A phenylalanine sits on a short strand of the nitrogen fixation protein NifQ from Methylocystaceae, flanked by helices rich in charged side chains. This is the site for our 63-residue minibinder. None of these binders has been made or tested; their structures and binding outcomes are all computed.

Here is the target: MAFLSEDRRSESGLRPPKPDPADIYVRLRSRPSDFGRDDPFTAHVFCCVLALGVSEAEGRPGALGQSLALGRAELEHLIDRWAPEARAMVDLSMEAEMVGLDDEEDQIRQLLRRFKGDASEETSWLASILTKRAMSPRHLWQDLGLTKRDELGRLMRERFPGLAERNVDHMKWKKFFYRSLCEMEGFVLCAAPTCRECGDFHDCFGDETGESALARLSRAKPSDS

And here is our starting binder: PLRPGVVYAVPIERDGRFYLRVQHYDRIVEVELSHGNYPYFELYRVIRAVVRANGFKPRSAAR

Modelled complex:
Amino acid sequence: MAFLSEDRRSESGLRPPKPDPADIYVRLRSRPSDFGRDDPFTAHVFCCVLALGVSEAEGRPGALGQSLALGRAELEHLIDRWAPEARAMVDLSMEAEMVGLDDEEDQIRQLLRRFKGDASEETSWLASILTKRAMSPRHLWQDLGLTKRDELGRLMRERFPGLAERNVDHMKWKKFFYRSLCEMEGFVLCAAPTCRECGDFHDCFGDETGESALARLSRAKPSDS
Amino acid sequence: PLRPGVVYAVPIERDGRFYLRVQHYDRIVEVELSHGNYPYFELYRVIRAVVRANGFKPRSAAR
Repeated sequence: MAFLSEDRRSESGLRPPKPDPADIYVRLRSRPSDFGRDDPFTAHVFCCVLALGVSEAEGRPGALGQSLALGRAELEHLIDRWAPEARAMVDLSMEAEMVGLDDEEDQIRQLLRRFKGDASEETSWLASILTKRAMSPRHLWQDLGLTKRDELGRLMRERFPGLAERNVDHMKWKKFFYRSLCEMEGFVLCAAPTCRECGDFHDCFGDETGESALARLSRAKPSDS
Repeated sequence: PLRPGVVYAVPIERDGRFYLRVQHYDRIVEVELSHGNYPYFELYRVIRAVVRANGFKPRSAAR
């Protein structure tokens, strides 16, 4: 945390610059727990998302849990088990007991929960984290703080194998989540914005009959609203 | 052929304007979009809004 930058500290006497998530990550990994030594990939993932979350929170009460969709107890257990150095970086008493999701966020989390590969707390926490980080603007692996896309693929194969098996074409994970939701809700969304792939969904002249008169029978019924 | 109960949504460009055409059975609703570069999650939200506003009852196809 940078100290004594006057203009950034006016509200409470001190408002430090946003800490570099890389520095936070290094500190979180400097004293691994027993869990972190036994499962360094899971520790890596949690330390990545915590480093981003702590950096983004900038000391604001409750912001870490909001950024990960984790309540106080979940966040405390995650930190103590996987990243104990984070205890010094967050005031857990100021974290909300529960973090709510809007309806569409909850749909993503329910999708992930349905396809958990195990009953562990870690996989449940990851369902919440993946949901919340998927709302951010970059590629999902970037907004998890991972170092490369392949790490997200590994995470999904290990924690949500039923979903990973369905993403055979290596579709971007955010798009894949929403495509999966569409299928579960009975929607079919054509991904192409052009009519070439779905152009005959409208009344085109070249449809099954080859009728020349079909252009005159435009079906602008609901679009006239 | 259209599967019974499924909601079909197709992005369309017509006369320089962009729409999402949403169909459930014989009912077709078009919603104008402000541009042609909507990410997939925004189109998903539009479909849900159309379904709710028009009382469509989609049947799940997922297992």

The binder's first strand pairs with the target's strand through backbone hydrogen bonds. Its helix covers that phenylalanine, F187, along with the target's L189 and Y178. We compare each mutant with the parent sequence, meaning the best design so far.

We begin with R48->L. The binder's R48, on the helix, forms a salt bridge with target E185 and leans on F187. Under this swap, the interface is predicted to become weaker. Leucine keeps the F187 contact but cannot form the bridge, and the binder shifts. A positive charge probably suits this acidic neighborhood, so we keep arginine.

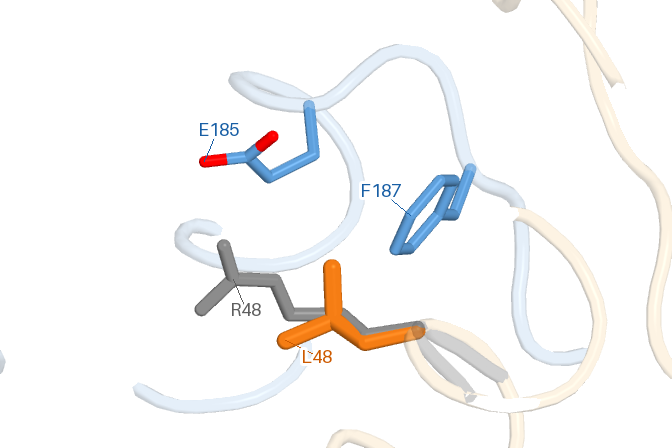
R48->L beside target E185 and F187, with the old side chain gray, the new one orange and target residues blue. The close-ups each come from a single predicted structure, whose polar contacts are dashed; the text follows the consensus of the predictions, so the two can differ.

Now take V6->F, in the loop before the binder's first strand, where valine touches target V188. This mutant should, by prediction, bind about as well as the parent sequence. The ring adds contact with G186 as the pose adjusts, apparently too little to matter. Valine stays.

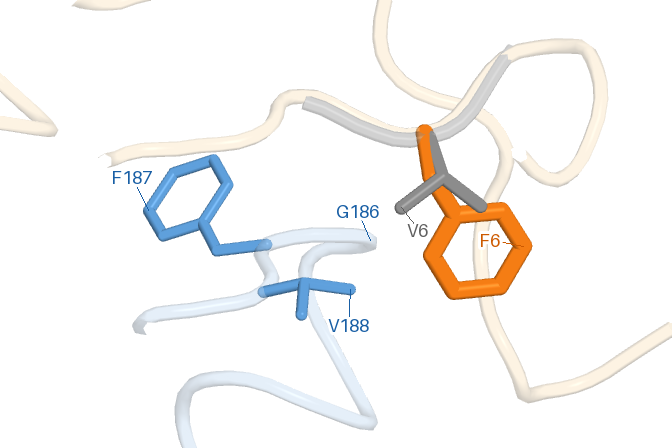
V6->F near target G186, F187 and V188.

Consider F41->E, at a helix position resting against target Y178. Relative to the parent sequence, the predicted affinity is raised. Glutamate still touches Y178, while binder V7 loses contact with F187 and binder R48 loses its bridge to E185. Those contacts don't explain the gain, though an acid may suit the nearby target K174. We carry E41 forward.

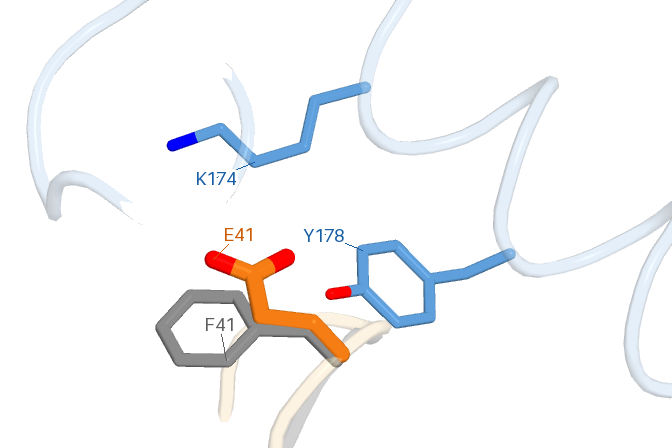
F41->E with target K174 and Y178.

Next comes R59->P, in the binder's tail, where arginine only grazes target E185 and G186. The modelled complex is likely looser than with the parent sequence. Proline brushes G186, and binder R48 actually gains bridges to target D103 and E185, so the contacts offer no clear cause. Perhaps proline constrains the tail awkwardly.

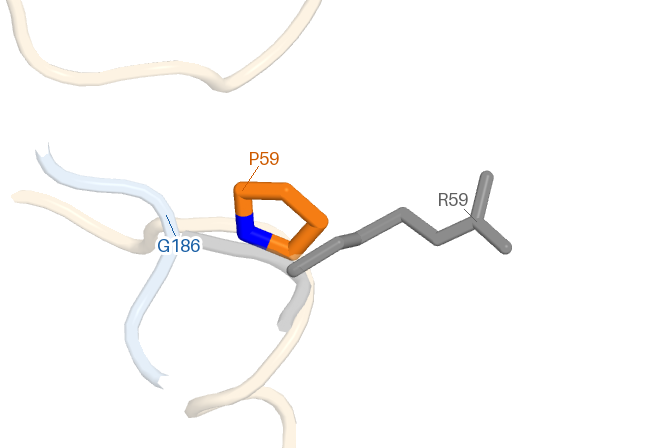
R59->P next to target G186.

In P11->L + F18->M + Y40->Q, the strand residues P11 and F18 start out against target L189 and L214, and S218, respectively. Y40, on the helix, lies across K175, Y178, R179 and L189. Predicted binding is severely impaired. L11 meets A191 and makes a backbone hydrogen bond with C190, but M18 has no lasting contact and Q40 keeps only K175. Losing the broad tyrosine ring is a plausible cause, though we can't separate the swaps.

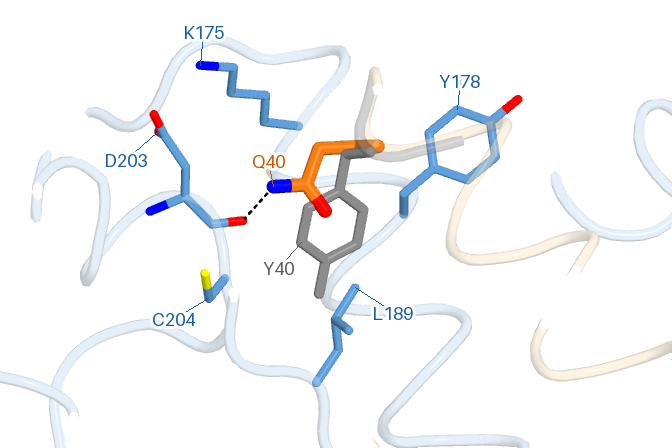
Y40->Q among target K175, Y178, L189, D203 and C204.

Turn to L2->D + L33->T + R45->Y. Neither loop leucine steadily touches the target, while R45, on the helix, has a salt bridge to target E104 and a hydrogen bond to Y178. Under these swaps, the interface is expected to become far weaker. No reliable bound arrangement emerges, so we have no new contacts to read. The lost charge pair may matter, or the loop swaps may unsettle the binder's fold.

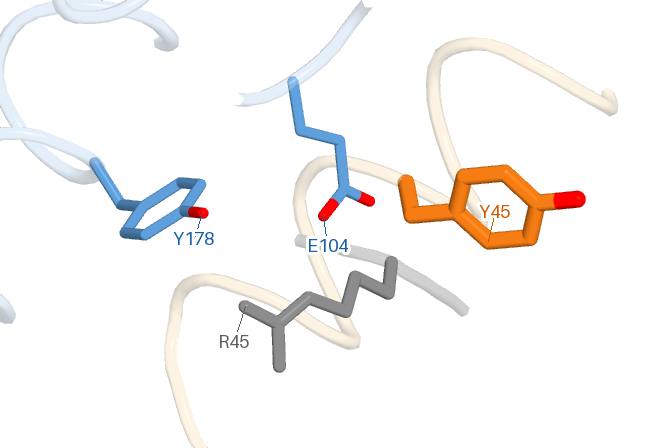
R45->Y with target E104 and Y178.

What about P4->K + V6->W + S60->A? All are in binder loops: P4 has no steady partner, V6 touches target V188, and S60 skims E183, M184 and G186. This mutant is predicted to bind more avidly than the parent sequence. K4 and A60 contribute little contact, but W6 spreads over E183, G186, F187 and V188. In the shifted pose, binder R48 bridges to D103 and E185. The large indole may be responsible, and all three swaps go forward.

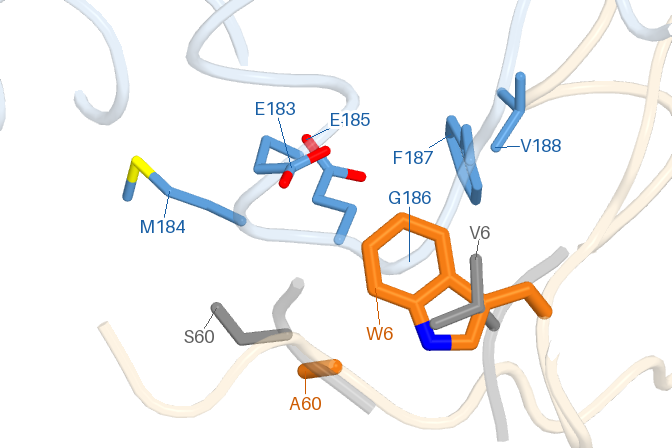
V6->W + S60->A along target residues E183 through V188.

Now we make W6->V alone, replacing the ring that spans that patch. Relative to the parent sequence, the computed affinity is lowered. Valine reaches only target V188, and binder V7 and I47 lose contact with F187 and L189, respectively. So tryptophan helps in this background, probably because it reaches E183 and F187, which neither valine nor phenylalanine does. We keep W6.

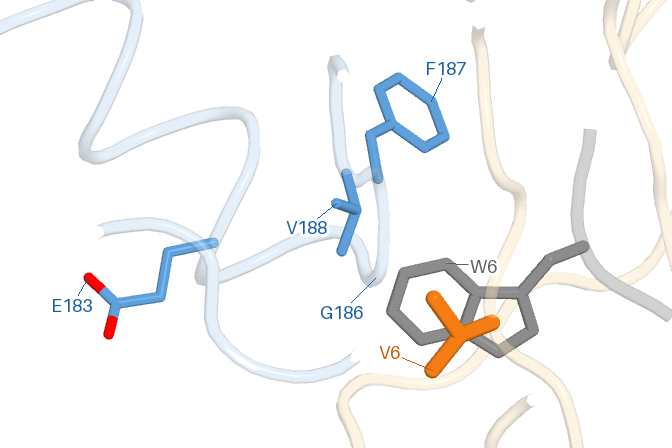
W6->V against target E183, G186, F187 and V188.

K4->P + W6->V + R59->P replaces that same tryptophan, a lysine with no steady partner, and the arginine that grazes target G186. The modelled complex is likely much looser than with the parent sequence. V6 again touches only V188, P4 stays free, and P59 skims E185 and G186. The swaps at 6 and 59 are each unfavorable alone, so their costs may add up.

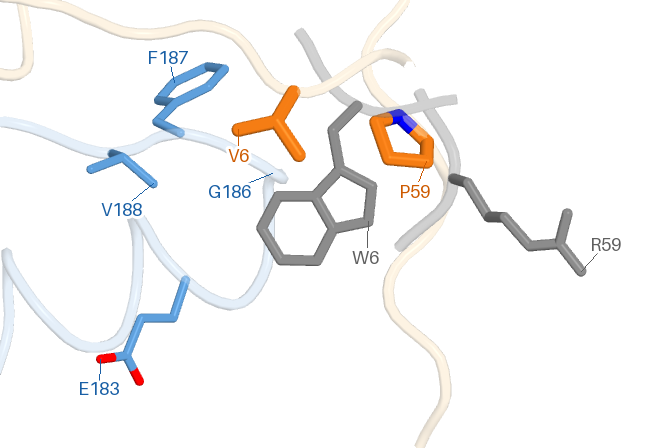
W6->V + R59->P with target E183, G186, F187 and V188.

Take A9->W + Y44->L + R48->H. Binder A9 pairs its backbone with target V188 and C190. Y44 nestles among E104, Y178, L181, C182 and F187 and hydrogen bonds to Q107 and E185, while R48 bridges to D103 and E185. Predicted binding is greatly impaired, and the binder finds no dependable pose. Crowding at the strand and lost polar bonds on the helix are both possible reasons.

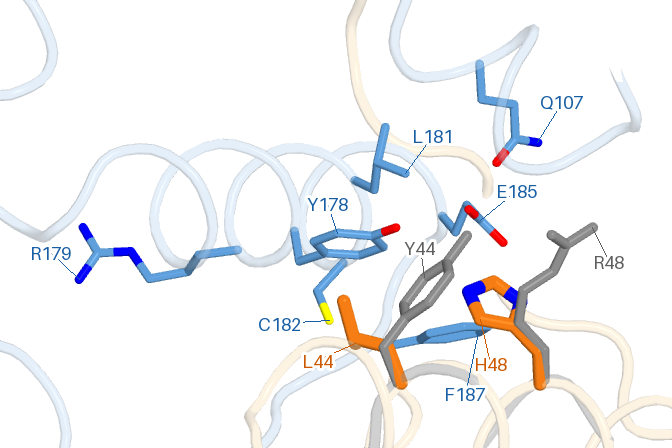
Y44->L + R48->H laid onto the parent's pose, with target residues including Q107, Y178, E185 and F187.

Now K4->P + W6->V + I47->L. The lysine is free, the tryptophan covers its patch around target G186, and I47, on the helix, rests on F187 and L189. Under these swaps, the interface is predicted to become stronger. P4 has no steady contact, V6 retreats to V188, and L47 keeps isoleucine's partners. The pose shifts, and binder Y40 gains a hydrogen bond to the backbone of L189. Since W6->V alone is unfavorable, leucine's different branching may be seating the helix better, but no mutant isolates it. This becomes the parent sequence.

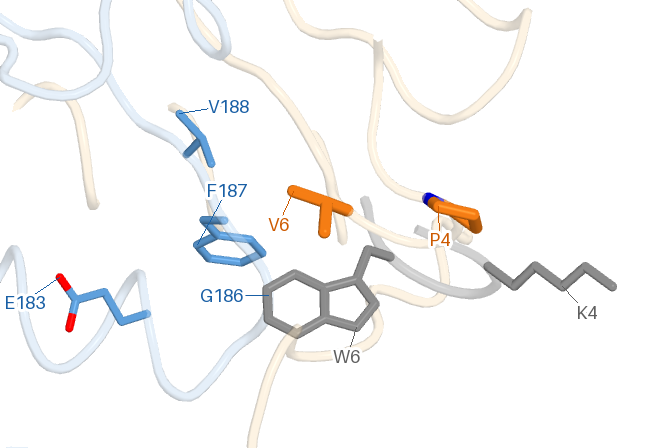
W6->V + K4->P with target E183, G186, F187 and V188.

In L2->R + Y8->E + Y44->F, binder L2 starts against target G206, Y8 against V188 and D203, and Y44 in its pocket, bonded to Q107 and E185. This mutant is expected to bind less avidly than the parent sequence. R2 loses steady contact and E8 only brushes V188. F44 keeps the hydrophobic neighbors but, lacking a hydroxyl, forfeits the hydrogen bonds. That loss could contribute, as could putting an acid near D203.

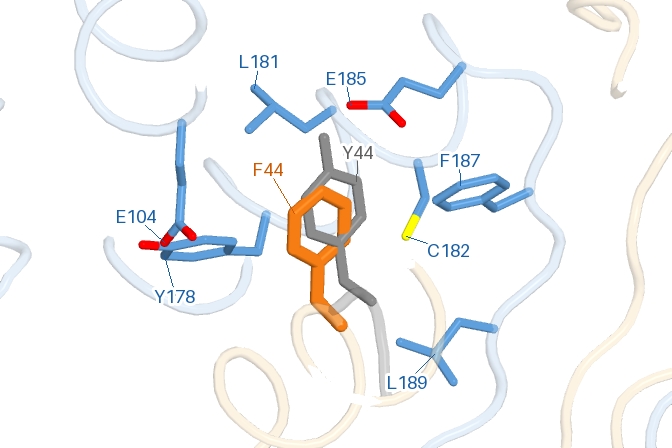
Y44->F among target residues including Y178, L181, C182, E185 and F187.

Consider Y40->M + R45->L + R48->Q, all on the helix. Y40 touches target K175, Y178, R179, C182, L189 and A191 and bonds to the L189 backbone; R45 and R48 pair with E104 and D103. The predicted affinity is sharply lowered. Methionine keeps some packing but no hydrogen bond, while L45 and Q48 make only glancing contact. Leaving the target's acids without their partners is probably part of the cost.

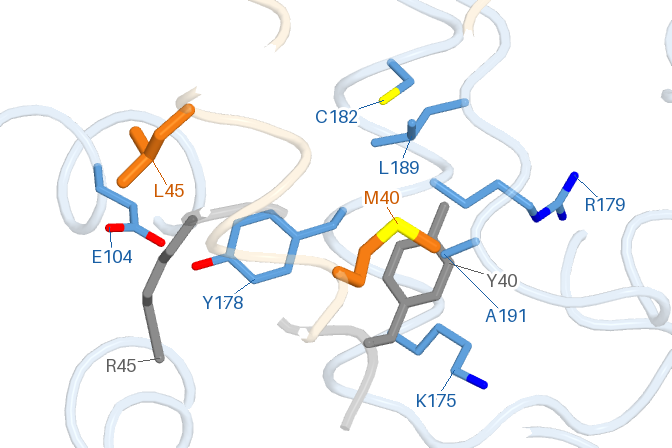
Y40->M + R45->L with target residues including E104, K175, Y178 and L189.

Then we have Y8->F + Y38->F + L43->F. Binder Y8 lies on target V188 and D203, the loop residue Y38 has no steady contact, and L43, on the helix, meets L189 and A191. The modelled complex is likely far looser than with the parent sequence. F8 loses D203, F38 grazes C204, and F43 loses A191. The shifted pose also brings binder R63 near the like-charged target R166. A ring may fit poorly at 43, though the missing hydroxyls could matter too.

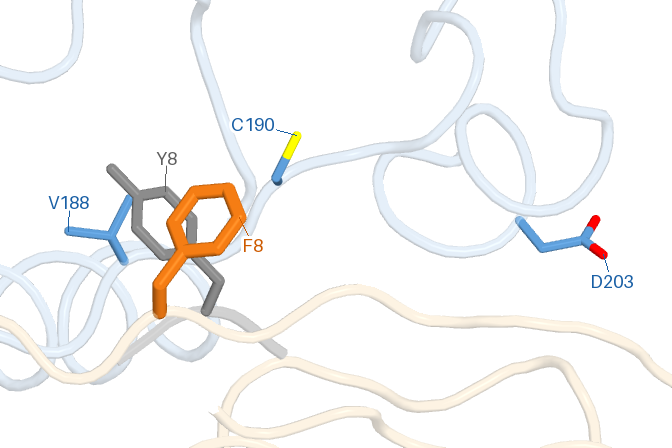
Y8->F beside target V188, C190 and D203.

V7->S + V10->I + E13->D changes the binder's first strand. V7 pairs its backbone with target G186 and V188 and touches F187, V10 meets C190 and S212, and E13 has no steady partner. Predicted binding is heavily impaired. S7 loses the G186 bond, I10 loses S212, and D13 remains free. Binder Y40 also loses its bond to L189. Serine favors a strand less than valine does, so the pairing may fray, though this swap isn't tested alone.

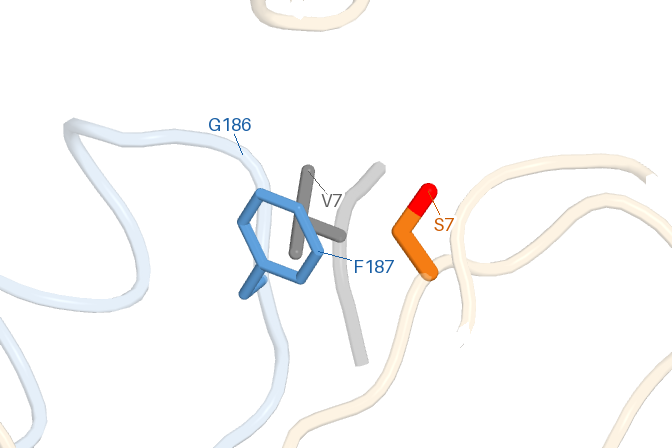
V7->S next to target G186 and F187.

Look at R21->H + V51->M + P58->T. R21, on the binder's second strand, makes no steady contact; V51, on the helix, touches target F187; and P58, in the tail, rests on G186 and F187. Under these swaps, the interface is predicted to become much weaker. H21 reaches L217, M51 and T58 both touch F187, and T58 bonds to the E185 backbone. However, the binder shifts, and its Y44 loses packing against E104 and E185. The new side chains around F187 may displace the helix, but the contacts don't settle it.

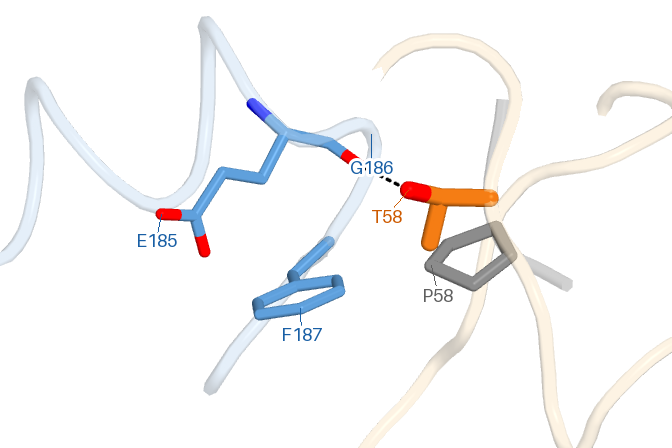
P58->T with target E185, G186 and F187.

Our best design overall is therefore the one produced by K4->P + W6->V + I47->L. It differs from the start by F41->E + I47->L + S60->A, and it is predicted to bind far better, with a confidently modelled interface.

Here is its sequence: PLRPGVVYAVPIERDGRFYLRVQHYDRIVEVELSHGNYPYEELYRVLRAVVRANGFKPRAAAR

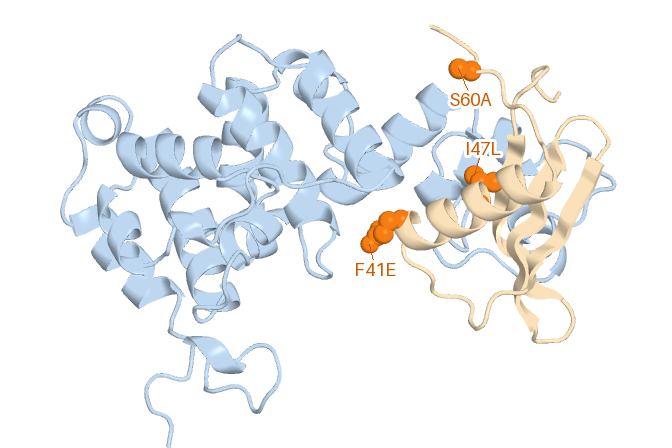
The whole final complex, with the target pale blue, the binder pale orange and the side chains that differ from the start as orange spheres.

So what does this target want? The predictions favor a binder strand whose V7 and A9 pair with the backbone of target G186, V188 and C190. They favor aliphatic side chains around target F187 and L189, supplied by binder L43, L47, V51 and P58. On the helix, they favor tyrosines at 40 and 44, which both pack and hydrogen bond, arginines at 45 and 48 facing the target's acids, and glutamate over phenylalanine at 41. Tryptophan at 6 beats valine in a direct comparison, although the best design does without it.

The predictions argue against leucine at 48 and proline at 59. With less certainty, because those swaps come in groups, they also argue against replacing the interface tyrosines or R45, disturbing the paired strand, or putting larger side chains at 43 and 51.